The surface our binder covers is built largely from beta strands. It offers a patch of aromatic and aliphatic side chains and, beside it, a strand whose backbone is open to hydrogen bonding. It belongs to an OmpR/PhoB-type domain-containing protein from Yersinia.

Here is the target: MILTKNSEVFVYLISDDIYVHISHGVMIRTYTTRRFKNYTIDTVILGTGTLMRLLTYLLEHANKDVIYYPDIMSSVWDNNGLVSSYKRLSQVIIELKSKLVEIGLPANFIQIIRGQGYRIEEKMIKPLSFRKEKCELREVCVDPTPSSYFN

And here is our starting nanobody: QVQLVESGGGLVQAGDSLRLSCAASGRLDINDLMGWFRQALGKEREFVAVIFFVGGFPYYTDSVKGRFTISRDNAKNTVYLQMNSLKPEDTAVYYCARTNLTPGLSISSPGEYDYWGQGTQVTVSS

Here is the predicted structure of the unmutated complex.
């Protein structure tokens, strides 16, 4: 369990050339046709709703061998005031896979772990963080900065 | 090598607007992250805004959201900070800064940025 809340991921970098701009609801991939000043951009729109929340949950938990169905449904739907189901998860995963293929990721970027959940390759994923310099409440700052973490 | 030159600072009254410019010389690439920090007298240098080279996506510290707009002209290698509805607490030396995107980068940390301008003074009188 992470005990600090001083960092907030605002962008994920996938495969060194795909940027997931979370608050802007888009994925951007760049291609350089010449080494200098020339490039092409591919843009895939995810929005800032359930599709982006699902993607960012998977990316956040890429260090796990399995990202379990119940944990995904709780975080992406239930904790956001939405009703979850395996059918809804499956439908959104299909749409997400289509978007990931559209930006140029392989079809197996999200790997199915039969009967349990999903997995993605952590090595492909690099977070960029926005760090807050001060807490607005003293007690919150003391609580979020313990020296230990349980996982 | 990159050199950054700021301009556009000055003395204004509360509620006024200013536009800062940061002209970059040297080679920039698609992995650039450029932005603005500020340092008020007796305080630490603090993050204001940053913009990605690709797509021009901006990010701001909370105290300036809705009032400041960062933008970029890639043809001129120039980044702008449009500052509207200025307040006395915006008084500071404003620094242009640049870094390459790297794993684990914290955009609000001055230590992450490898090139800095000399700074331009913005003073907002009440």
């Amino acid at each position: 369990m992470i005990l600090t809340k001083n960092s907030e991921v605002f962008v994920y970098l996938i495969s060194d050339d795909i940027y997931v701009h979370i608050s802007h609801g888009v994925m951007i991939r760049t291609y350089t046709t010449r080494r200098f000043k020339n490039y092409t951009i591919d843009t895939v729109i995810l929005g800032t709703g359930t599709l982006m929340r699902l993607l960012t949950y998977l990316l956040e938990h890429a260090n796990k061998d399995v990202i379990y169905y119940p944990d995904i449904m709780s975080s992406v739907w239930d904790n956001n005031g939405l009703v979850s189901s395996y059918k809804r998860l499956s439908q959104v995963i299909i749409e997400l896979k289509s978007k990931l293929v559209e930006i140029g990721l392989p079809a197996n970027f999200i790997q199915i772990i039969r009967g349990q959940g999903y997995r993605i390759e952590e090595k492909m994923i690099k977070p960029l963080s926005f760090r807050k310099e001060k807490c607005e409440l003293r007690e919150v700052c003391v609580d979020p900065t313990p020296s230990s973490y349980f996982n | 090598q990159v050199q950054l030159v700021e301009s556009g600072g000055g003395l204004v009254q509360a509620g006024d607007s200013l536009r800062l410019s940061c002209a970059a010389s040297g080679r920039l690439d698609i992995n650039d992250l450029m932005g603005w920090f500020r340092q008020a007298l007796g305080k630490e240098r603090e993050f204001v805004a940053v913009i990605f080279f690709v797509g021009g996506f901006p990010y701001y510290t909370d105290s300036v959201k809705g009032r400041f707009t960062i933008s970029r002209d890639n043809a001129k290698n120039t980044v702008y900070l449009q500052m509207n509805s200025l307040k006395p607490e915006d008084t500071a030396v404003y620094y242009c800064a640049r870094t390459n995107l790297t794993p684990g980068l914290s955009i609000s940390s001055p230590g992450e940025y490898d090139y800095w301008g000399q700074g331009t003074q913005v003073t907002v009188s009440s």

Residues are numbered sequentially along each chain, not by an antibody scheme. Every structure here is a model, and every verdict on binding is a prediction from that model, not a measurement. At the outset, CDR2 lies across the patch, CDR3 follows the strand around target S129, and CDR1 reaches target Y19, F36 and Y39.

## Variant 1

We begin with F53G+V54T+L101Q+L105I, and computed binding goes down. Binder T54 still rests against target T30 and I41, and I105 keeps its backbone bond. But the pose shifts, and Q101 lets go of target Y19, so lost hydrophobic contact may be part of the cost.

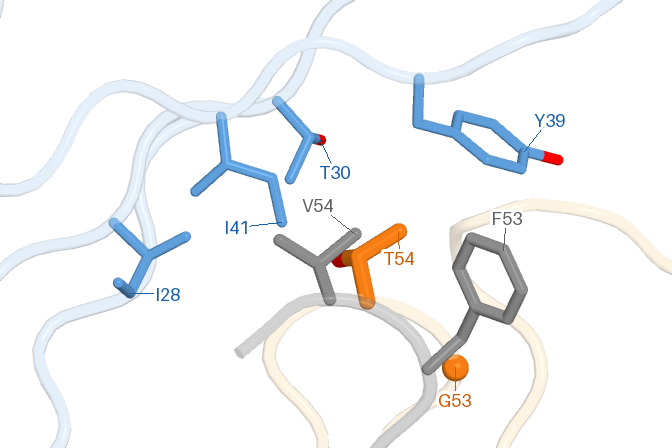
V54T and F53G near target T30, Y39 and I41, with old side chains gray, new ones orange and target residues blue. Only one of the repeated predictions is pictured each time, with dashes for its possible hydrogen bonds; the text follows the consensus of the predictions, so the two can differ.

## Variant 2

L101V+L105P+S106D is predicted to be neutral. In a shifted pose, binder V101 leaves target Y19, and D106 only grazes target R131. Binder P105 retains the backbone bond to target S129 and adds another hydrogen bond there, perhaps offsetting those losses.

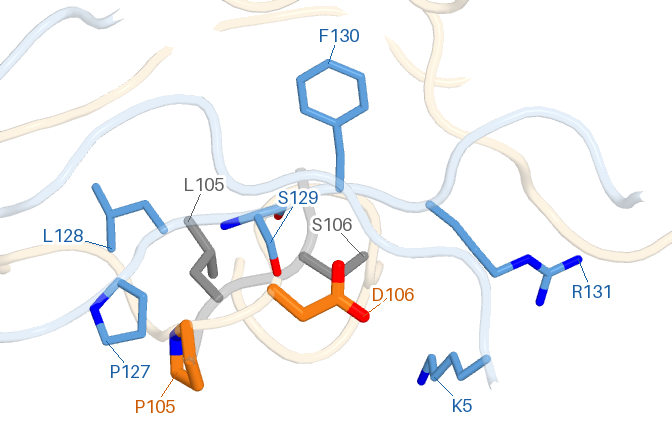
L105P and S106D beside target P127 through R131.

## Variant 3

With R27E+N31Y+I107M, computed binding holds roughly level. The binder shifts, giving up its contact with target F36 and its hydrogen bond to target Y19, which suggests neither is essential. Binder M107 loses target F10 but holds S129 and F130.

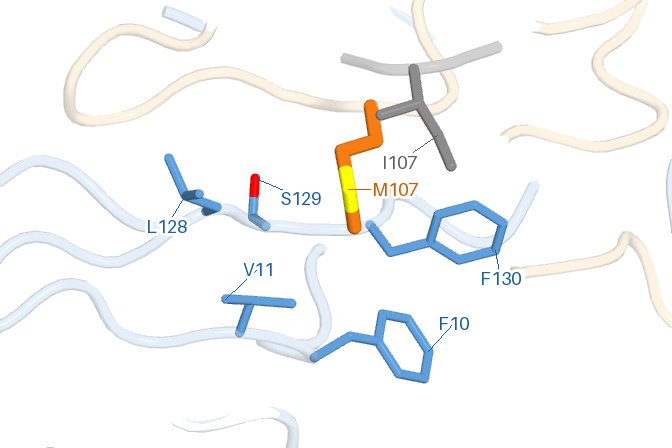
I107M among target F10, S129 and F130.

## Variant 4

F52E+P103E+I107P is predicted to be severely deleterious. No reliable pose emerges, so we reason from the old contacts. Binder F52 sits among target F10, V11, Y19, H21 and L128, probably a poor home for a charge. Proline at binder 107 also removes a backbone NH where the chain pairs with target S129.

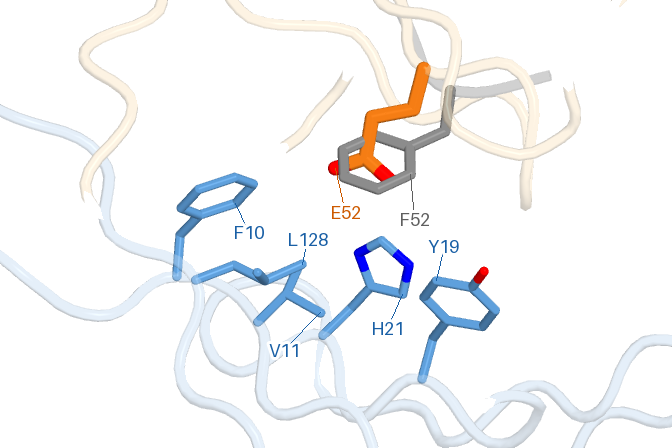
F52E with target F10, V11, Y19, H21 and L128.

## Variant 5

Next comes V54N+I107L+S109Q, which is expected to hurt. Binder L107 preserves the isoleucine's contacts. Binder N54 gains target Y19 and a hydrogen bond to T30, but abandons I41. A polar bond may be poor compensation for valine's nonpolar fit.

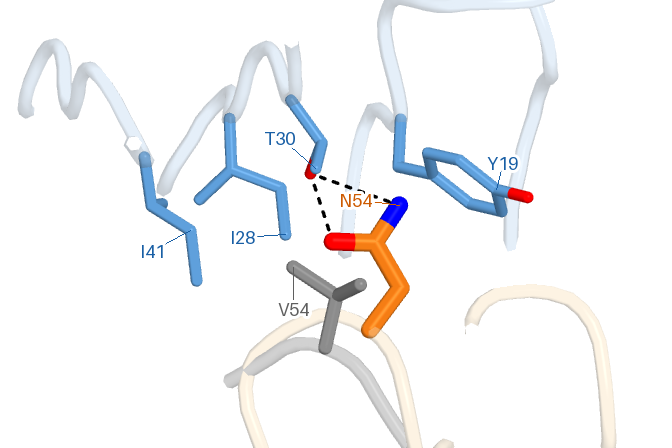
V54N near target Y19, T30 and I41.

## Variant 6

With L101V+S109G, computed binding goes up, giving a new running best. In CDR3, L101 leaned on target Y19, whereas the shorter, branched valine engages both Y19 and L128. That plausibly helps, although V101 missed these contacts alongside the other edits of variant 2. Binder 109 has no lasting contact either way, but glycine could help the loop settle.

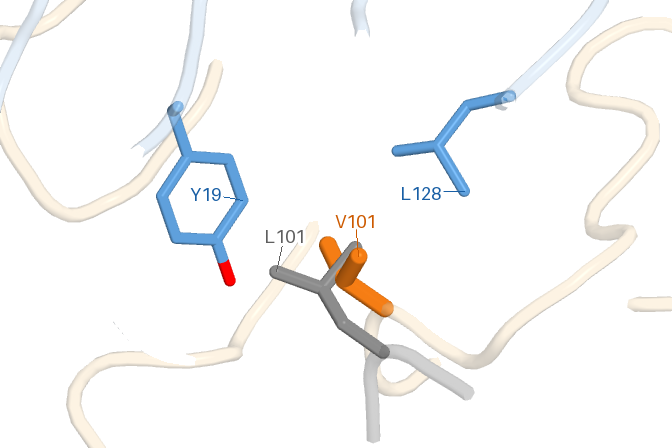
L101V beside target Y19 and L128.

## Variant 7

On that background, T102L+S106V is predicted to destabilize the complex. Binder S106 was hydrogen bonding to the backbone of target F130, R131 and K132. Valine has no hydroxyl, those bonds vanish, and the pose moves. Binder 102 only brushes target L128 before and after, making the lost serine the likelier cause.

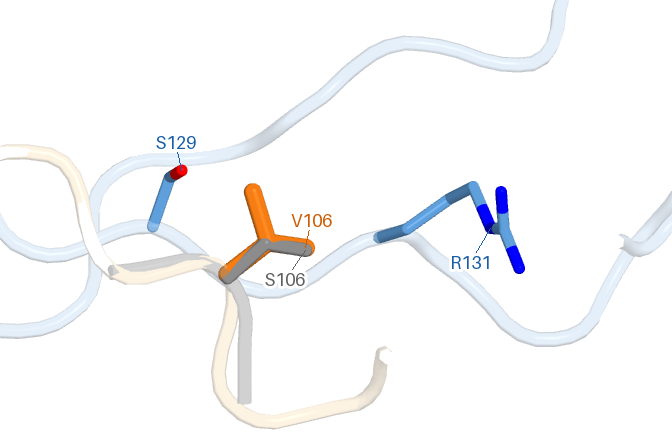
S106V near target S129 and R131, with the old binder overlaid on the new pose.

## Variant 8

R27G+I30H+P58L+S108V sends computed binding sharply down. In the running best, binder I30 meets target Y39, P58 meets target H24, and S108 bonds to the backbone of target F130. All three loops change at once, and without a trustworthy pose we cannot divide the blame.

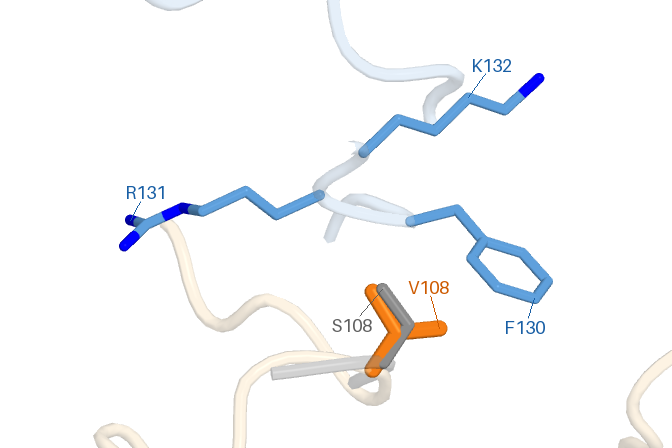
S108V with target F130, R131 and K132.

## Variant 9

P103L+G104V+E112D is predicted to be harmless but no improvement, so the running best stands. The binder backbone at 101, 102 and 104 gains hydrogen bonds to target K126, while S106 and S108 each lose one to target F130. CDR3 seems to trade one grip for another.

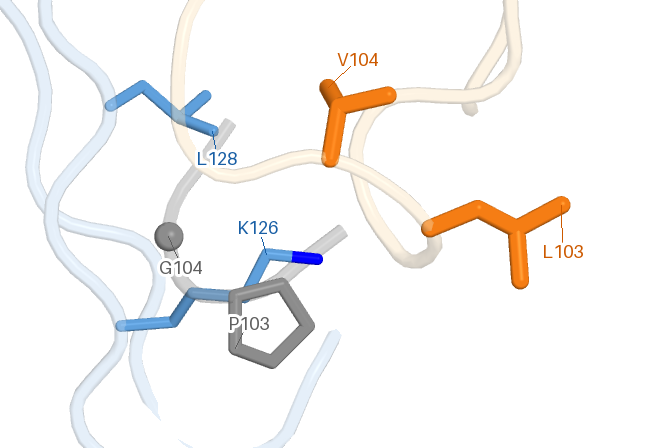
G104V and P103L near target K126 and L128, with the old binder overlaid on the new pose.

## Variant 10

I30V+F57L+V101P+S108D is predicted to be harmful. Binder P101 keeps target L128 but loses Y19, and D108 gives up backbone pairing with target F130 while gaining R131. Either loss could matter. Binder L57 also falls short of target V26.

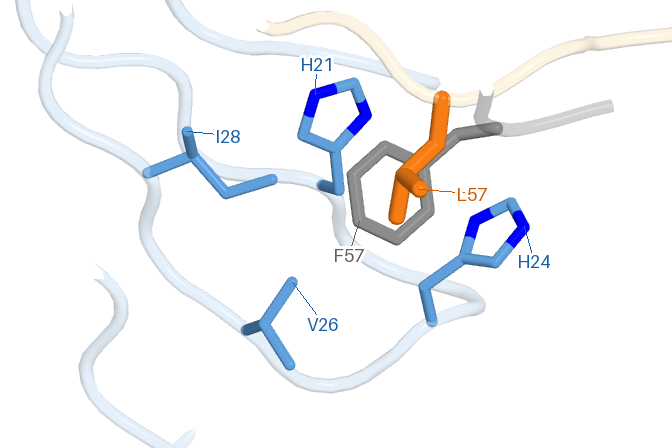
F57L beside target H21, H24, V26 and I28.

## Variant 11

Now take G104V+E112D, and computed binding goes down. As in variant 9, bonds to target F130 are lost, but here the pose shifts and no new bonds to target K126 compensate. The two variants differ only by P103L, so leucine appears useful in this setting, perhaps by freeing the backbone.

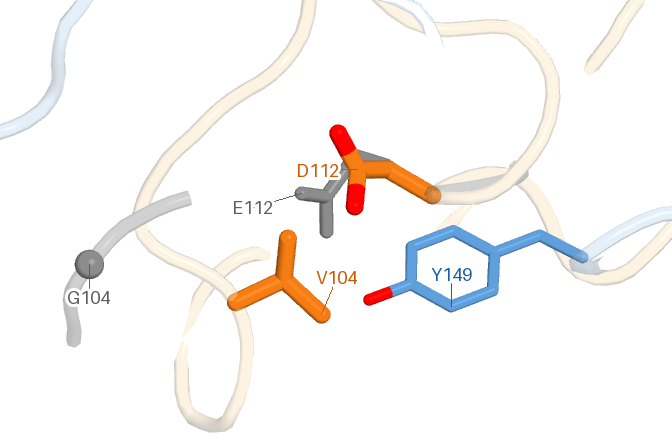
G104V and E112D with target Y149, the old binder overlaid on the new pose.

## Variant 12

I30P+F57I+T102L+G104V is predicted to stabilize the complex and becomes the running best. Binder L102 now reaches target D16, while V104 lies against target L128 and bonds through its backbone to K126. Binder P30 keeps target Y39, and I57 keeps target H21, H24 and I28, so V26 looks dispensable. Notice that T102L and G104V each appeared in a losing variant: their value may depend on the accompanying edits.

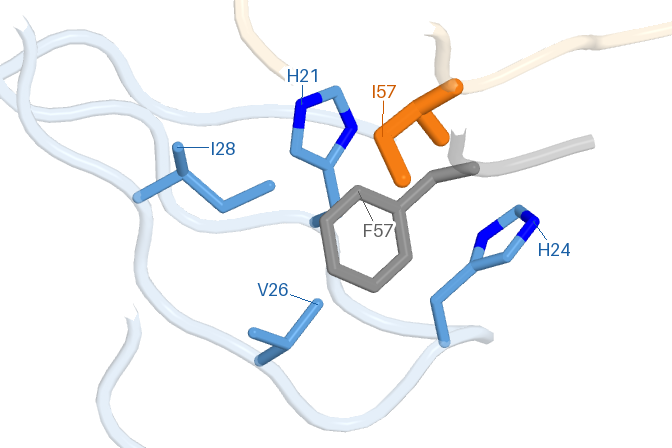
F57I beside target H21, H24, V26 and I28.

## Variant 13

Y59K+I107L+S108T is expected to hurt badly, and the model cannot place the binder reliably. In CDR2, Y59 was covering target F10, V11, H21 and H24 and hydrogen bonding to H21. Flexible, charged lysine is a poor substitute for that ring. It is our leading suspect, though I107L also featured in variant 5's decline.

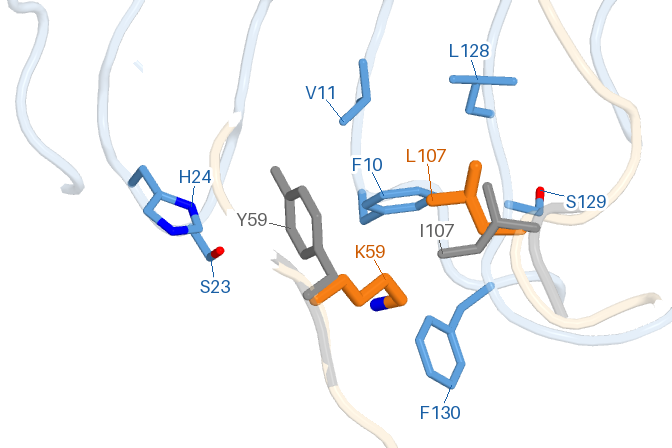
Y59K and I107L near target F10, H24 and F130, with the variant overlaid on the earlier design's pose.

## Variant 14

For R27Y+L28M+V101I+S108V, the predicted effect is deleterious. Binder I101 retains target Y19 and L128, but nearby V104 slips off L128. Binder V108 still touches target F130, yet cannot make serine's hydrogen bond to its backbone, which may explain some of the drop.

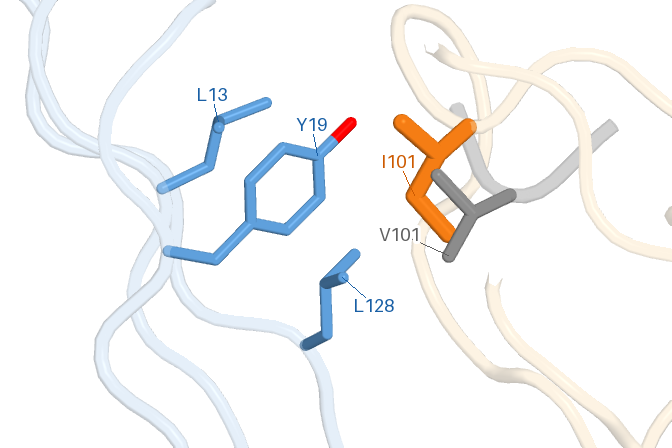
V101I among target L13, Y19 and L128.

## Variant 15

N31G+P103L+E112D is predicted to be beneficial, and we carry it forward. Binder E112 sat close to target E133, and the shorter aspartate probably eases that repulsion. Binder I107 also gains a backbone bond to target F130, while L103 still only skims target K126. The improvement comes even though binder G31 surrenders hydrogen bonds to target D16 and Y19.

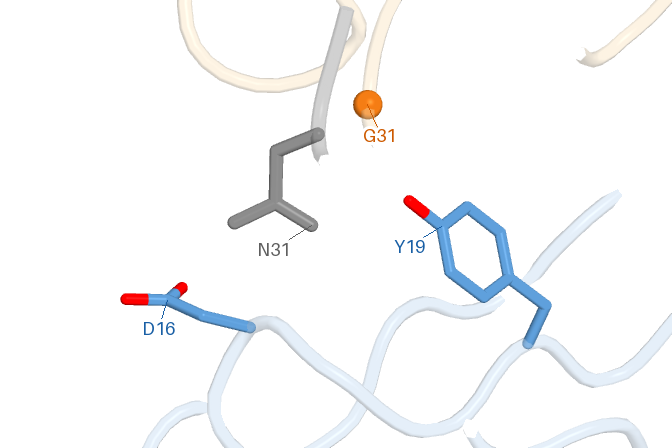
N31G beside target D16 and Y19.

## What this target wants

Variant 15 is the overall best, with predicted binding far above the start and a confidently modelled interface. It carries I30P+N31G+F57I+L101V+T102L+P103L+G104V+S109G+E112D.

Here is its sequence: QVQLVESGGGLVQAGDSLRLSCAASGRLDPGDLMGWFRQALGKEREFVAVIFFVGGIPYYTDSVKGRFTISRDNAKNTVYLQMNSLKPEDTAVYYCARTNVLLVLSISGPGDYDYWGQGTQVTVSS

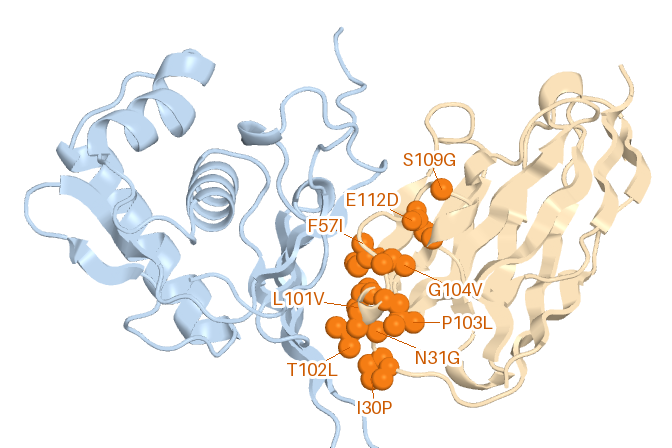
The final complex, with the target pale blue, the binder pale orange and side chains that differ from the start as orange spheres.

Because edits came in groups, preferences at single positions remain inferences. The predictions favor aromatic binder residues at 52 and 59, over target F10, V11 and H21. Around them, they favor compact nonpolar side chains: V54 and I57 by target I28, P30 on target Y39, and V101 against target L13 and Y19.

They also favor a CDR3 whose backbone bonds to target K126, S129 and F130. Binder I107 supplies hydrophobic contact with target F10 and F130, supported at F130 by framework F47, while small, hydroxyl-bearing serines suit binder 106 and 108.

What the predictions discourage is charge in place of the two aromatics, polar replacements at binder 54, valine at 106 or 108, and an acidic side chain reaching toward target E133.